# Designing a minibinder against UPF0301 protein CBD21_02925

How does a small protein grip a surface made mostly of loops? The site on our target, the bacterial UPF0301 protein CBD21_02925, mixes prolines and other nonpolar side chains with charged groups and exposed backbone. A binder must cover the greasy parts while repaying every polar group it separates from water.

Target sequence: MKNLSNSFLINMPHLNHDPIFGQSLIYICEHNKEGTMGLIINKPLKGNQNQDILKDFGLQNINENYNVYYGGPVSPEKGFILHDCSYKKNETMIIENTAGLSYSKDIINDIKSGNGPNQFRLIMGYSGWDAGQLEQELDNGDWIIMPSSKDLIFSKTHKDKWKIAISNFDVNFNKISGQSGLA

Starting binder, 93 residues: SVLRPVPLAKGYYVVVNYEKYDDGSEEPLGIFVTDNIDVYAYIDKDGKVIFGDKEAIKEAKEFVKEAVEEYKGKDEELAKLAEEALEILNKVQ

This is the structural model for those sequences.
């Protein structure tokens, strides 16, 4: 299977009631023979905990109404900065021309000093698949793979991200079905 | 990790998160509070709130207490999971 880095995963309808991954739009950051790492990008943390988490990272003074996002069930105590390509450091994981992933003090200090990325999201935890696991779940029909979109990754309308992604899939599916029936 | 959900009232879940070892043993890492659309909290095995607001956690604790009683004598696997989640919630602050 080809490298799925920089792709979206969208859960198929039978997983809509999964307590963790239901209605999830996942951005694949890394995909190789050892496994896959992704971030849920459409689930902001609820309640006032955004302010406390931002304060813990020293970001309480940033004048943006950023939600802190839930990225997945692995290492939920660990924060990641998913950001645009206007920023790069030695530790930054570069994901094609779409995004960078950073998690050190350096990006936090750069954001605080006005030298950070133009767009970023603070994400707690990540989604992980062991070697071969994602491929098996794809074979089981658990996920749809789609090209990613910078606009969707960094959109402020978090609940709409999943709806937009699934609607684009439905339009393409309906277009194919309308032209040739179910073939 | 291994995730084991416990259905709660009103469409909520608590999901017990486990570390699985090579010998097949499992050790709890913490719990998530969810409604299969959003994640409201994660609390580690020692009762430290990693994220989530106090009101959501307080409500979750009450729903988990109800789930323990609901599943006792009906589904012992879910009852054990609910009891483990309650143990963690009781450690919060």
């Amino acid at each position: 299977m080809k490298n799925l880095s920089n792709s979206f995963l969208i859960n198929m309808p039978h997983l809509n009631h999964d307590p963790i991954f239901g209605q999830s739009l996942i951005y694949i950051c890394e995909h190789n023979k050892e496994g896959t790492m992704g971030l849920i990008i459409n689930k902001p943390l609820k309640g006032n905990q955004n302010q406390d988490i931002l304060k813990d990272f020293g970001l309480q003074n940033i004048n943006e109404n950023y939600n802190v996002y839930y990225g997945g069930p692995v290492s939920p105590e660990k924060g990641f900065i998913l950001h645009d390509c206007s920023y790069k450091k030695n530790e930054t994981m570069i994901i094609e021309n779409t995004a960078g992933l950073s998690y050190s003090k350096d990006i936090i200090n750069d954001i605080k000093s006005g030298n950070g990325p133009n767009q970023f999201r603070l994400i707690m935890g990540y989604s992980g698949w062991d070697a071969g696991q994602l491929e098996q779940e794809l074979d089981n029909g658990d996920w749809i793979i789609m090209p990613s979109s910078k606009d969707l990754i960094f959109s402020k309308t978090h609940k709409d991200k999943w709806k937009i992604a699934i609607s684009n899939f439905d339009v393409n599916f309906n277009k194919i079905s309308g032209q040739s029936g179910l073939a | 990790s291994v995730l084991r959900p416990v259905p709660l009232a009103k469409g909520y879940y608590v999901v017990v998160n486990y570390e699985k070892y090579d010998d097949g043993s499992e050790e709890p890492l913490g719990i998530f509070v969810t409604d299969n659309i959003d994640v409201y909290a994660y609390i580690d095995k020692d009762g430290k709130v990693i994220f989530g607001d106090k009101e959501a956690i307080k409500e979750a604790k009450e729903f988990v207490k109800e789930a323990v009683e609901e599943y006792k004598g009906k589904d012992e696997e879910l009852a054990k999971l609910a009891e483990e989640a309650l143990e963690i919630l009781n450690k919060v602050q």

All structures and effects described here are computed predictions of the interface, not measurements. Each mutant is built on the best design so far, the incumbent, and compared with it. Mutations always refer to the binder.

## N36W + G52Q + K54L

Binder N36 hydrogen-bonds to target H17 and the N16 backbone. The backbone of binder G52 bonds to target Q49, which K54 only grazes. Predicted affinity following these mutations decreases sharply, and the model cannot place the binder reliably. Tryptophan may be too bulky for the polar niche at 36, but we cannot separate the three effects.

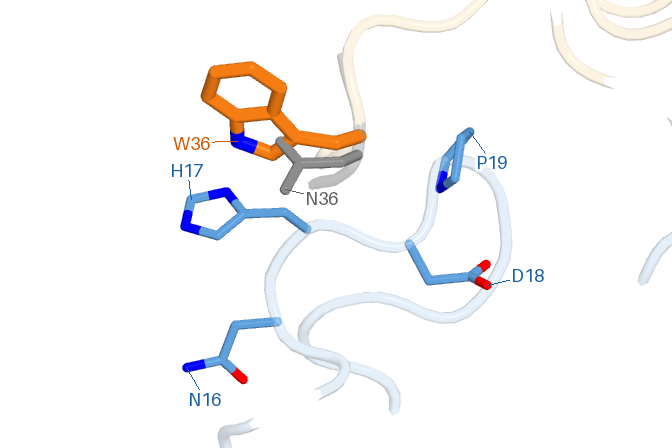
N36W beside target N16, H17, D18 and P19, with the old side chain gray, the new one orange and target residues blue. These views use one predicted model apiece and draw its polar contacts as dashes; the text follows the consensus of the predictions, so the two can differ.

## F32Y + F51D

Binder F32 lies against target I20, Y70, P73 and P76, and F51 against target L45 and Y70. This change greatly decreases the binder's predicted affinity, leaving its placement uncertain. Putting a carboxylate among nonpolar groups at 51 is a plausible cost, although the added hydroxyl at 32 may contribute.

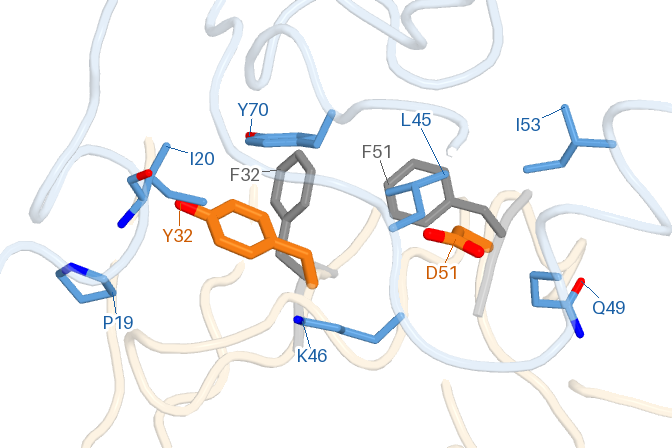
F32Y + F51D, laid onto the earlier pose, with target I20, L45 and Y70.

## L3F

Binder L3, on the first strand, touches target I20 and P73. For the L3F mutant, the modelled strength of binding shrinks. The ring keeps P73 but loses I20, while binder F51 picks up target I53. Branched leucine probably fits this spot better than a flat ring.

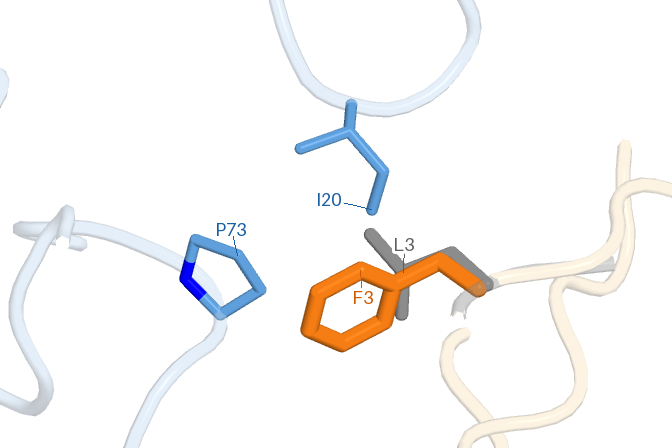
L3F with target I20 and P73.

## Y13W

Binder Y13, on the second strand, rests against target P19. With tryptophan here, predicted binding holds about steady, and the incumbent stays. W13 also meets P19. Aromatic faces pair well with proline rings, and the larger face apparently adds little.

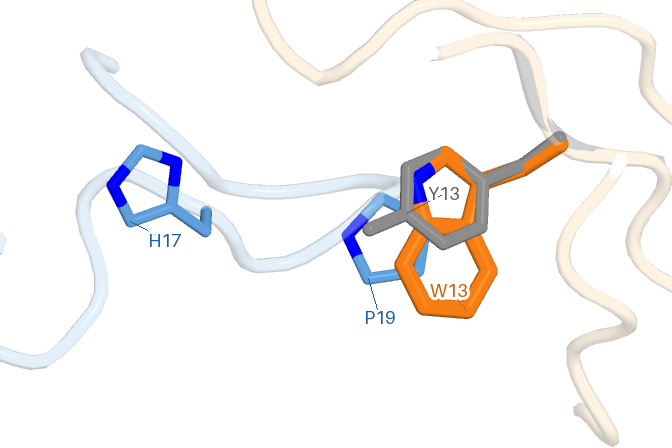
Y13W with target H17 and P19.

## I50E

Binder I50 sits in a loop against target E77. Computed affinity following I50E decreases steeply, and no dependable bound arrangement emerges. The likely cause is repulsion, since the mutation puts one carboxylate beside another.

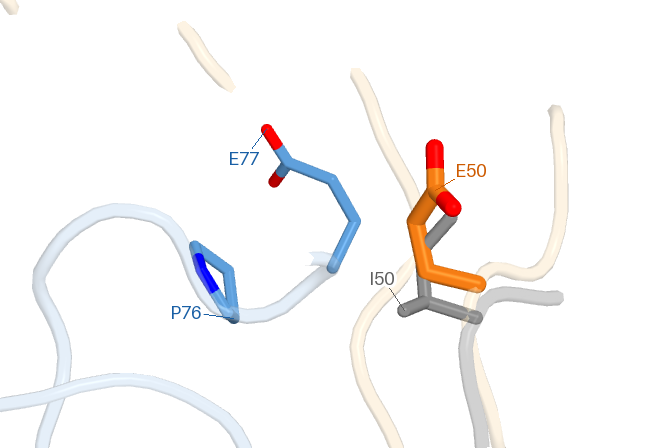
I50E with target P76 and E77.

## Y13L + Y40W + F51Y

Binder Y13 contacts target P19, Y40 contacts target K46, and F51 contacts target L45 and Y70. Together these mutations decrease predicted affinity.

W40 keeps K46 and adds a backbone hydrogen bond to target Q49. Y51 keeps L45 and trades Y70 for target Q49, I53 and P76. However, L13 scarcely reaches P19, and binder N36 loses its bond to the target N16 backbone and its packing against H17. These losses may outweigh the gains.

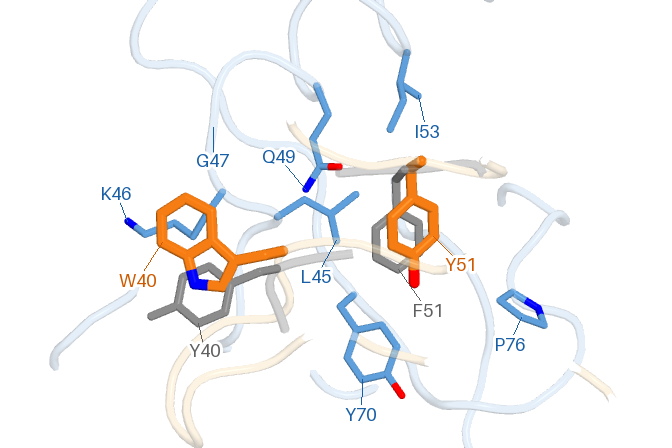
F51Y and Y40W with target L45, K46, Q49, I53, Y70 and P76.

## T34W

Binder T34, on the third strand, hydrogen-bonds to the backbone of target P19. For this mutant, the expected strength of binding shrinks. W34 spreads across target P19, I20 and Y70, but the hydrogen bond disappears. Binder F32 also loses target I20, and N36 its bond to the target N16 backbone. The bulky ring seems to gain contact at its neighbors' expense.

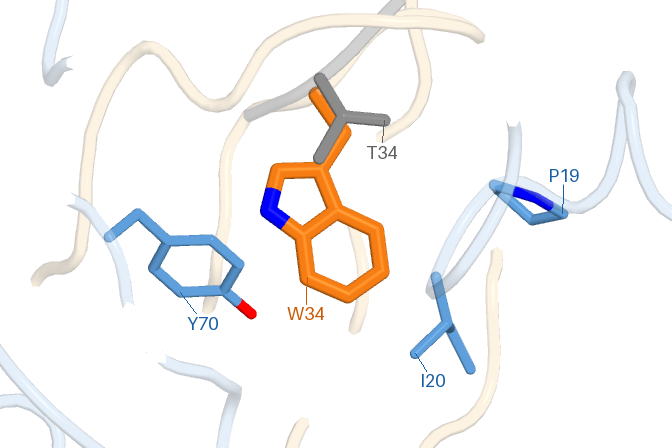
T34W with target P19, I20 and Y70.

## F32L + N36Y

Binder F32 covers target I20, Y70, P73 and P76, while N36 bonds to target N16 and H17. With this pair, predicted binding deteriorates badly, and the docking becomes unreliable. Losing a ring at 32, crowding position 36, or both could be responsible.

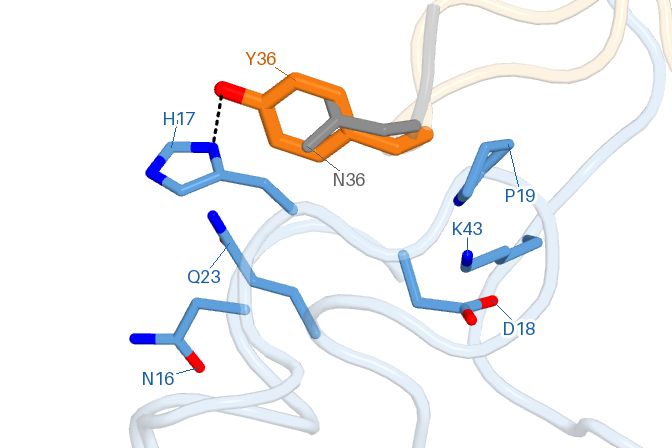
N36Y with target N16, H17, D18 and P19.

## D38E + I50E + F51Q

Binder D38 forms a salt bridge with target K46, I50 touches target E77, and F51 touches target L45 and Y70. Modelled affinity following these mutations decreases greatly, with no trustworthy complex. I50E has a similar effect alone, so we learn little about its companions.

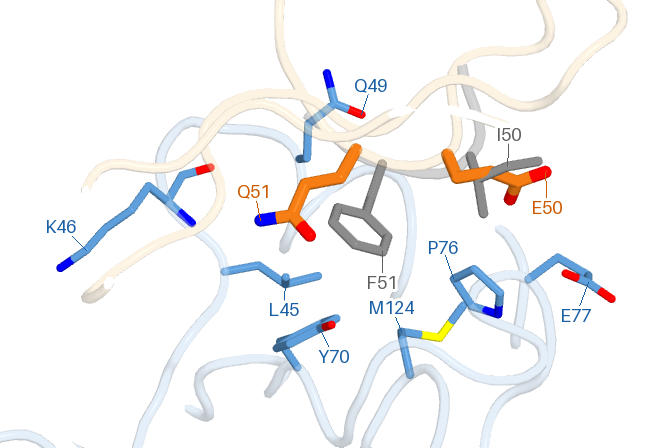
F51Q and I50E, laid onto the earlier pose, with target L45, Y70, P76 and E77.

## T34A + N36Q + V39G

Binder T34 bonds to the target P19 backbone, N36 bonds to target N16 and H17, and V39 leans on target Y70. The change severely decreases predicted affinity, and the binder's position is left in doubt. Removing a hydroxyl, lengthening an amide and deleting a nonpolar side chain could each do harm.

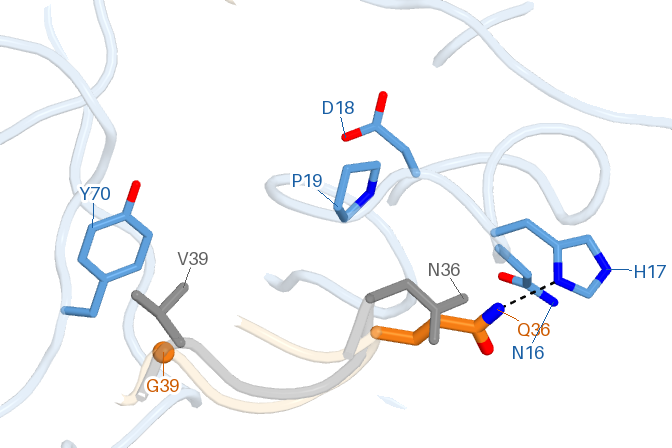
N36Q and V39G with target N16, H17 and Y70.

## D53H

Binder D53 lies in a loop against target G47. For the D53H mutant, the predicted strength of binding grows, and it becomes the incumbent. H53 touches the same glycine, so the contacts do not explain the gain.

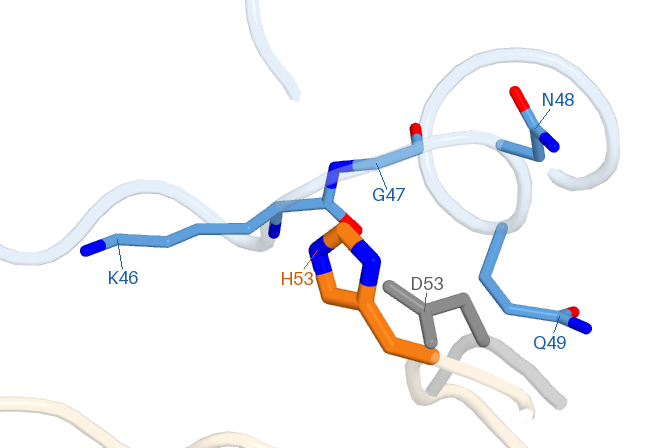
D53H with target K46, G47, N48 and Q49.

## G52H

Binder G52 hydrogen-bonds through its backbone to target Q49. With histidine here, computed binding deteriorates. The bond survives and the ring finds no new partner. Perhaps this loop benefits from backbone angles that glycine adopts most easily.

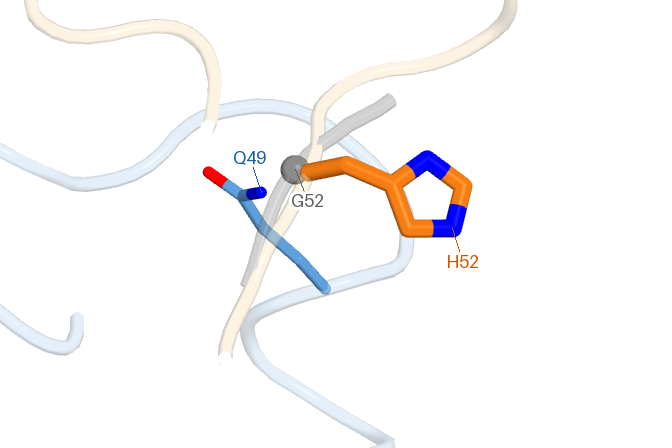
G52H with target Q49.

## F32H + I37N

Binder F32 meets target I20, Y70, P73 and P76, and the backbone of I37 bonds to target K43. Predicted affinity following this pair increases, and both mutations join the incumbent.

H32 gives up P76 but keeps the other contacts and hydrogen-bonds to Y70. N37 bonds to target Q23 in place of K43. Elsewhere, binder V15 reaches target P19, and binder N17 bonds to the target P73 backbone. A ring that can both pack and hydrogen-bond plausibly suits a tyrosine neighbor, though neither mutation is tested alone.

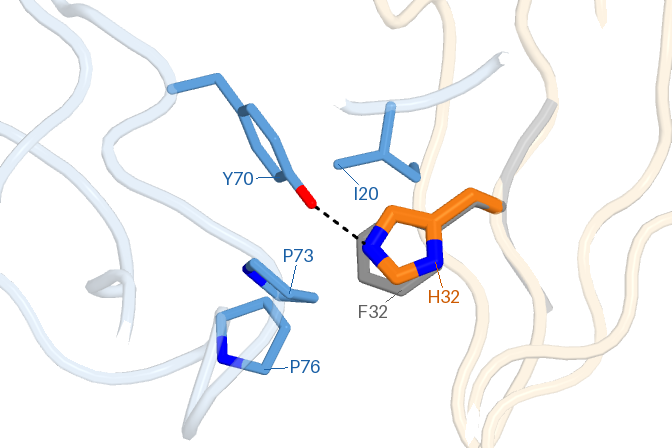
F32H with target I20, Y70, P73 and P76.

## I50N

Binder I50 rests against target E77. The I50N change decreases predicted affinity, although N50 still touches E77. Since even a neutral polar residue loses ground, isoleucine's nonpolar bulk probably matters, with repulsion an extra penalty for glutamate.

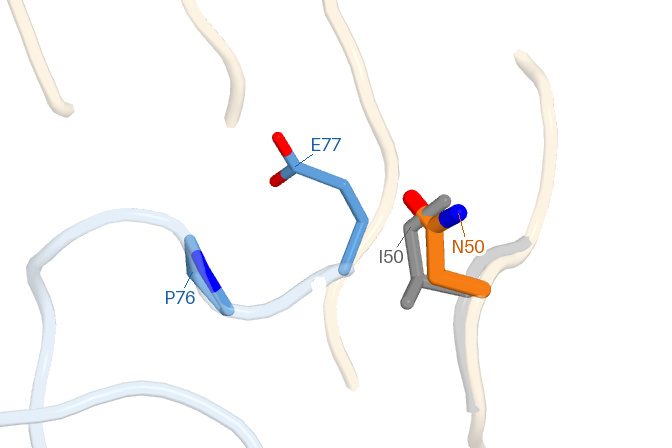
I50N with target P76 and E77.

## Y13F + Y42H + F51Y

Binder Y13 contacts target P19, and Y42 contacts target P76. F51 now touches target L45, I53 and Y70. For this mutant, the modelled strength of binding shrinks drastically, and no convincing complex forms. Every position keeps a ring, so modest changes in size and polarity apparently matter, though we cannot say which.

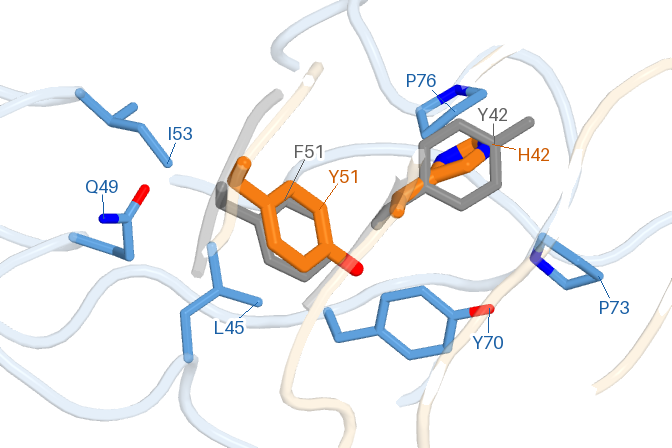
F51Y and Y42H with target L45, I53, Y70 and P76.

## Y13L

Binder Y13 lies against target P19. With leucine as the only change, predicted binding deteriorates. L13 still touches P19, but binder N37 loses its bond to target Q23. Given that tryptophan is tolerated, an aromatic face probably serves this proline better than an aliphatic one.

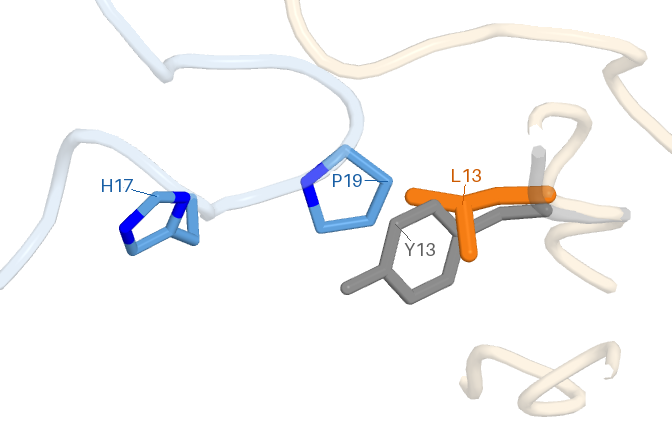
Y13L with target H17 and P19.

## V16A + N36D + H53D

Binder V16 has no lasting contact with the target. In the incumbent, N36 touches target H17 without a hydrogen bond, while H53 touches target G47 and bonds to the K46 backbone. Computed affinity following these mutations increases, and all three are carried forward.

A16 likewise makes no lasting contact. D36 hydrogen-bonds to target H17, and the restored D53 bonds to the target N48 backbone. Binder V39 and Y40 gain backbone bonds to target K46 and Q49 respectively, while N37 lets go of target Q23. A short carboxylate is a good partner for histidine, but credit belongs to the set. The earlier advantage of H53 may depend on context, or its loss may be outweighed here.

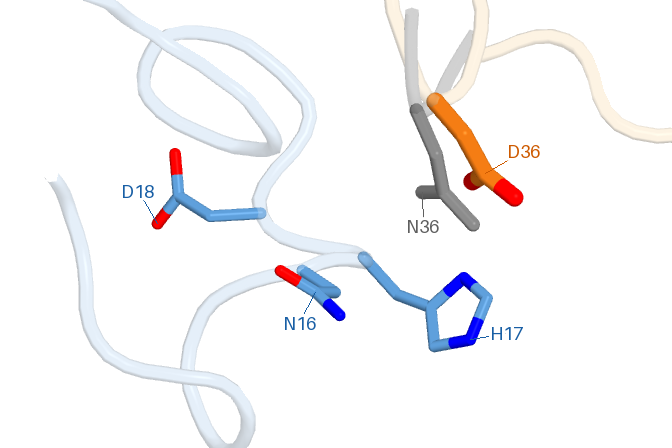
N36D with target N16, H17 and D18.

## T34L + Y42I + F51N

Binder T34 touches target P19 and bonds to its backbone. Y42 touches target P76, and F51 meets target L45, Q49, I53 and Y70. The change greatly decreases predicted affinity, and the binding geometry becomes uncertain. It removes a hydrogen-bonding hydroxyl and two aromatic rings, any of which could matter.

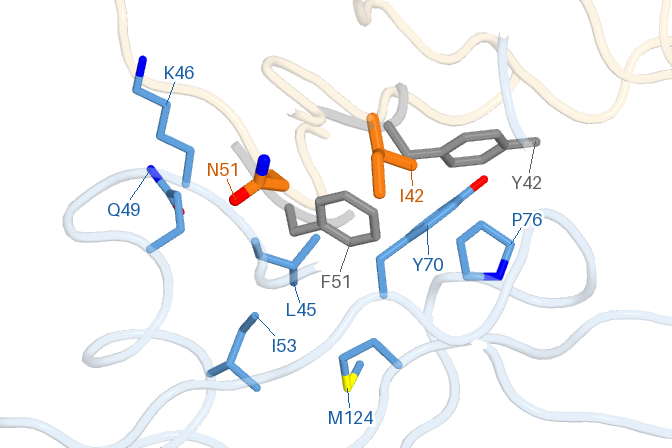
F51N and Y42I with target L45, Q49, I53, Y70 and P76.

## The resulting design

The best design overall carries V16A + F32H + N36D + I37N, with position 53 back at its original aspartate. Its interface is modelled with confidence, and it is predicted to bind far better than the starting design.

Final sequence: SVLRPVPLAKGYYVVANYEKYDDGSEEPLGIHVTDDNDVYAYIDKDGKVIFGDKEAIKEAKEFVKEAVEEYKGKDEELAKLAEEALEILNKVQ

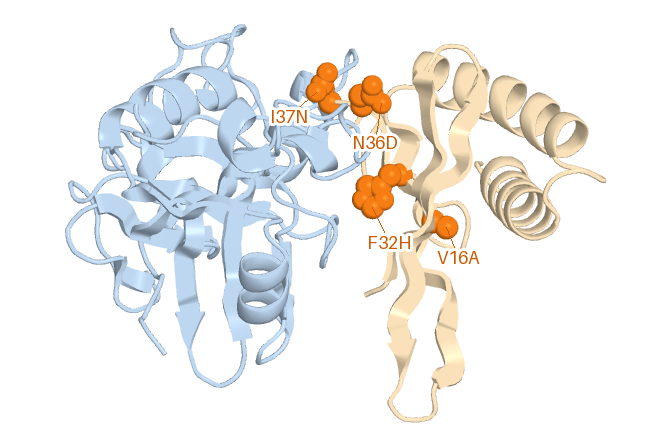
The final complex, with the target pale blue, the binder pale orange and side chains that differ from the start as orange spheres.

## What this target wants from a binder

The predictions favor closely fitted cover for target P19, I20 and P73: leucine at binder position 3, an aromatic ring at 13, and P5 and V15 alongside. Threonine at 34 supplies a hydrogen bond to the target P19 backbone. Histidine at 32 and aspartate at 36 bond to target Y70 and H17 respectively, though each is supported only in combination with other mutations.

Across the rest of the site, the predictions favor isoleucine at binder position 50 and glycine at 52. The best design also keeps Y42 against target P76 and F51 against target L45, I53 and Y70. Every mutant that replaces F51 fares worse, although none changes it alone. Binder backbone at 37, 39, 40 and 52 bonds to target K43, K46 and Q49, while 53 accommodates aspartate or histidine.

The predictions argue against a negative charge beside target E77, bulky rings at binder positions 3 and 34 and, less certainly, large side chains at 36. Here, added bulk tends to be a poor trade for the contacts it disturbs.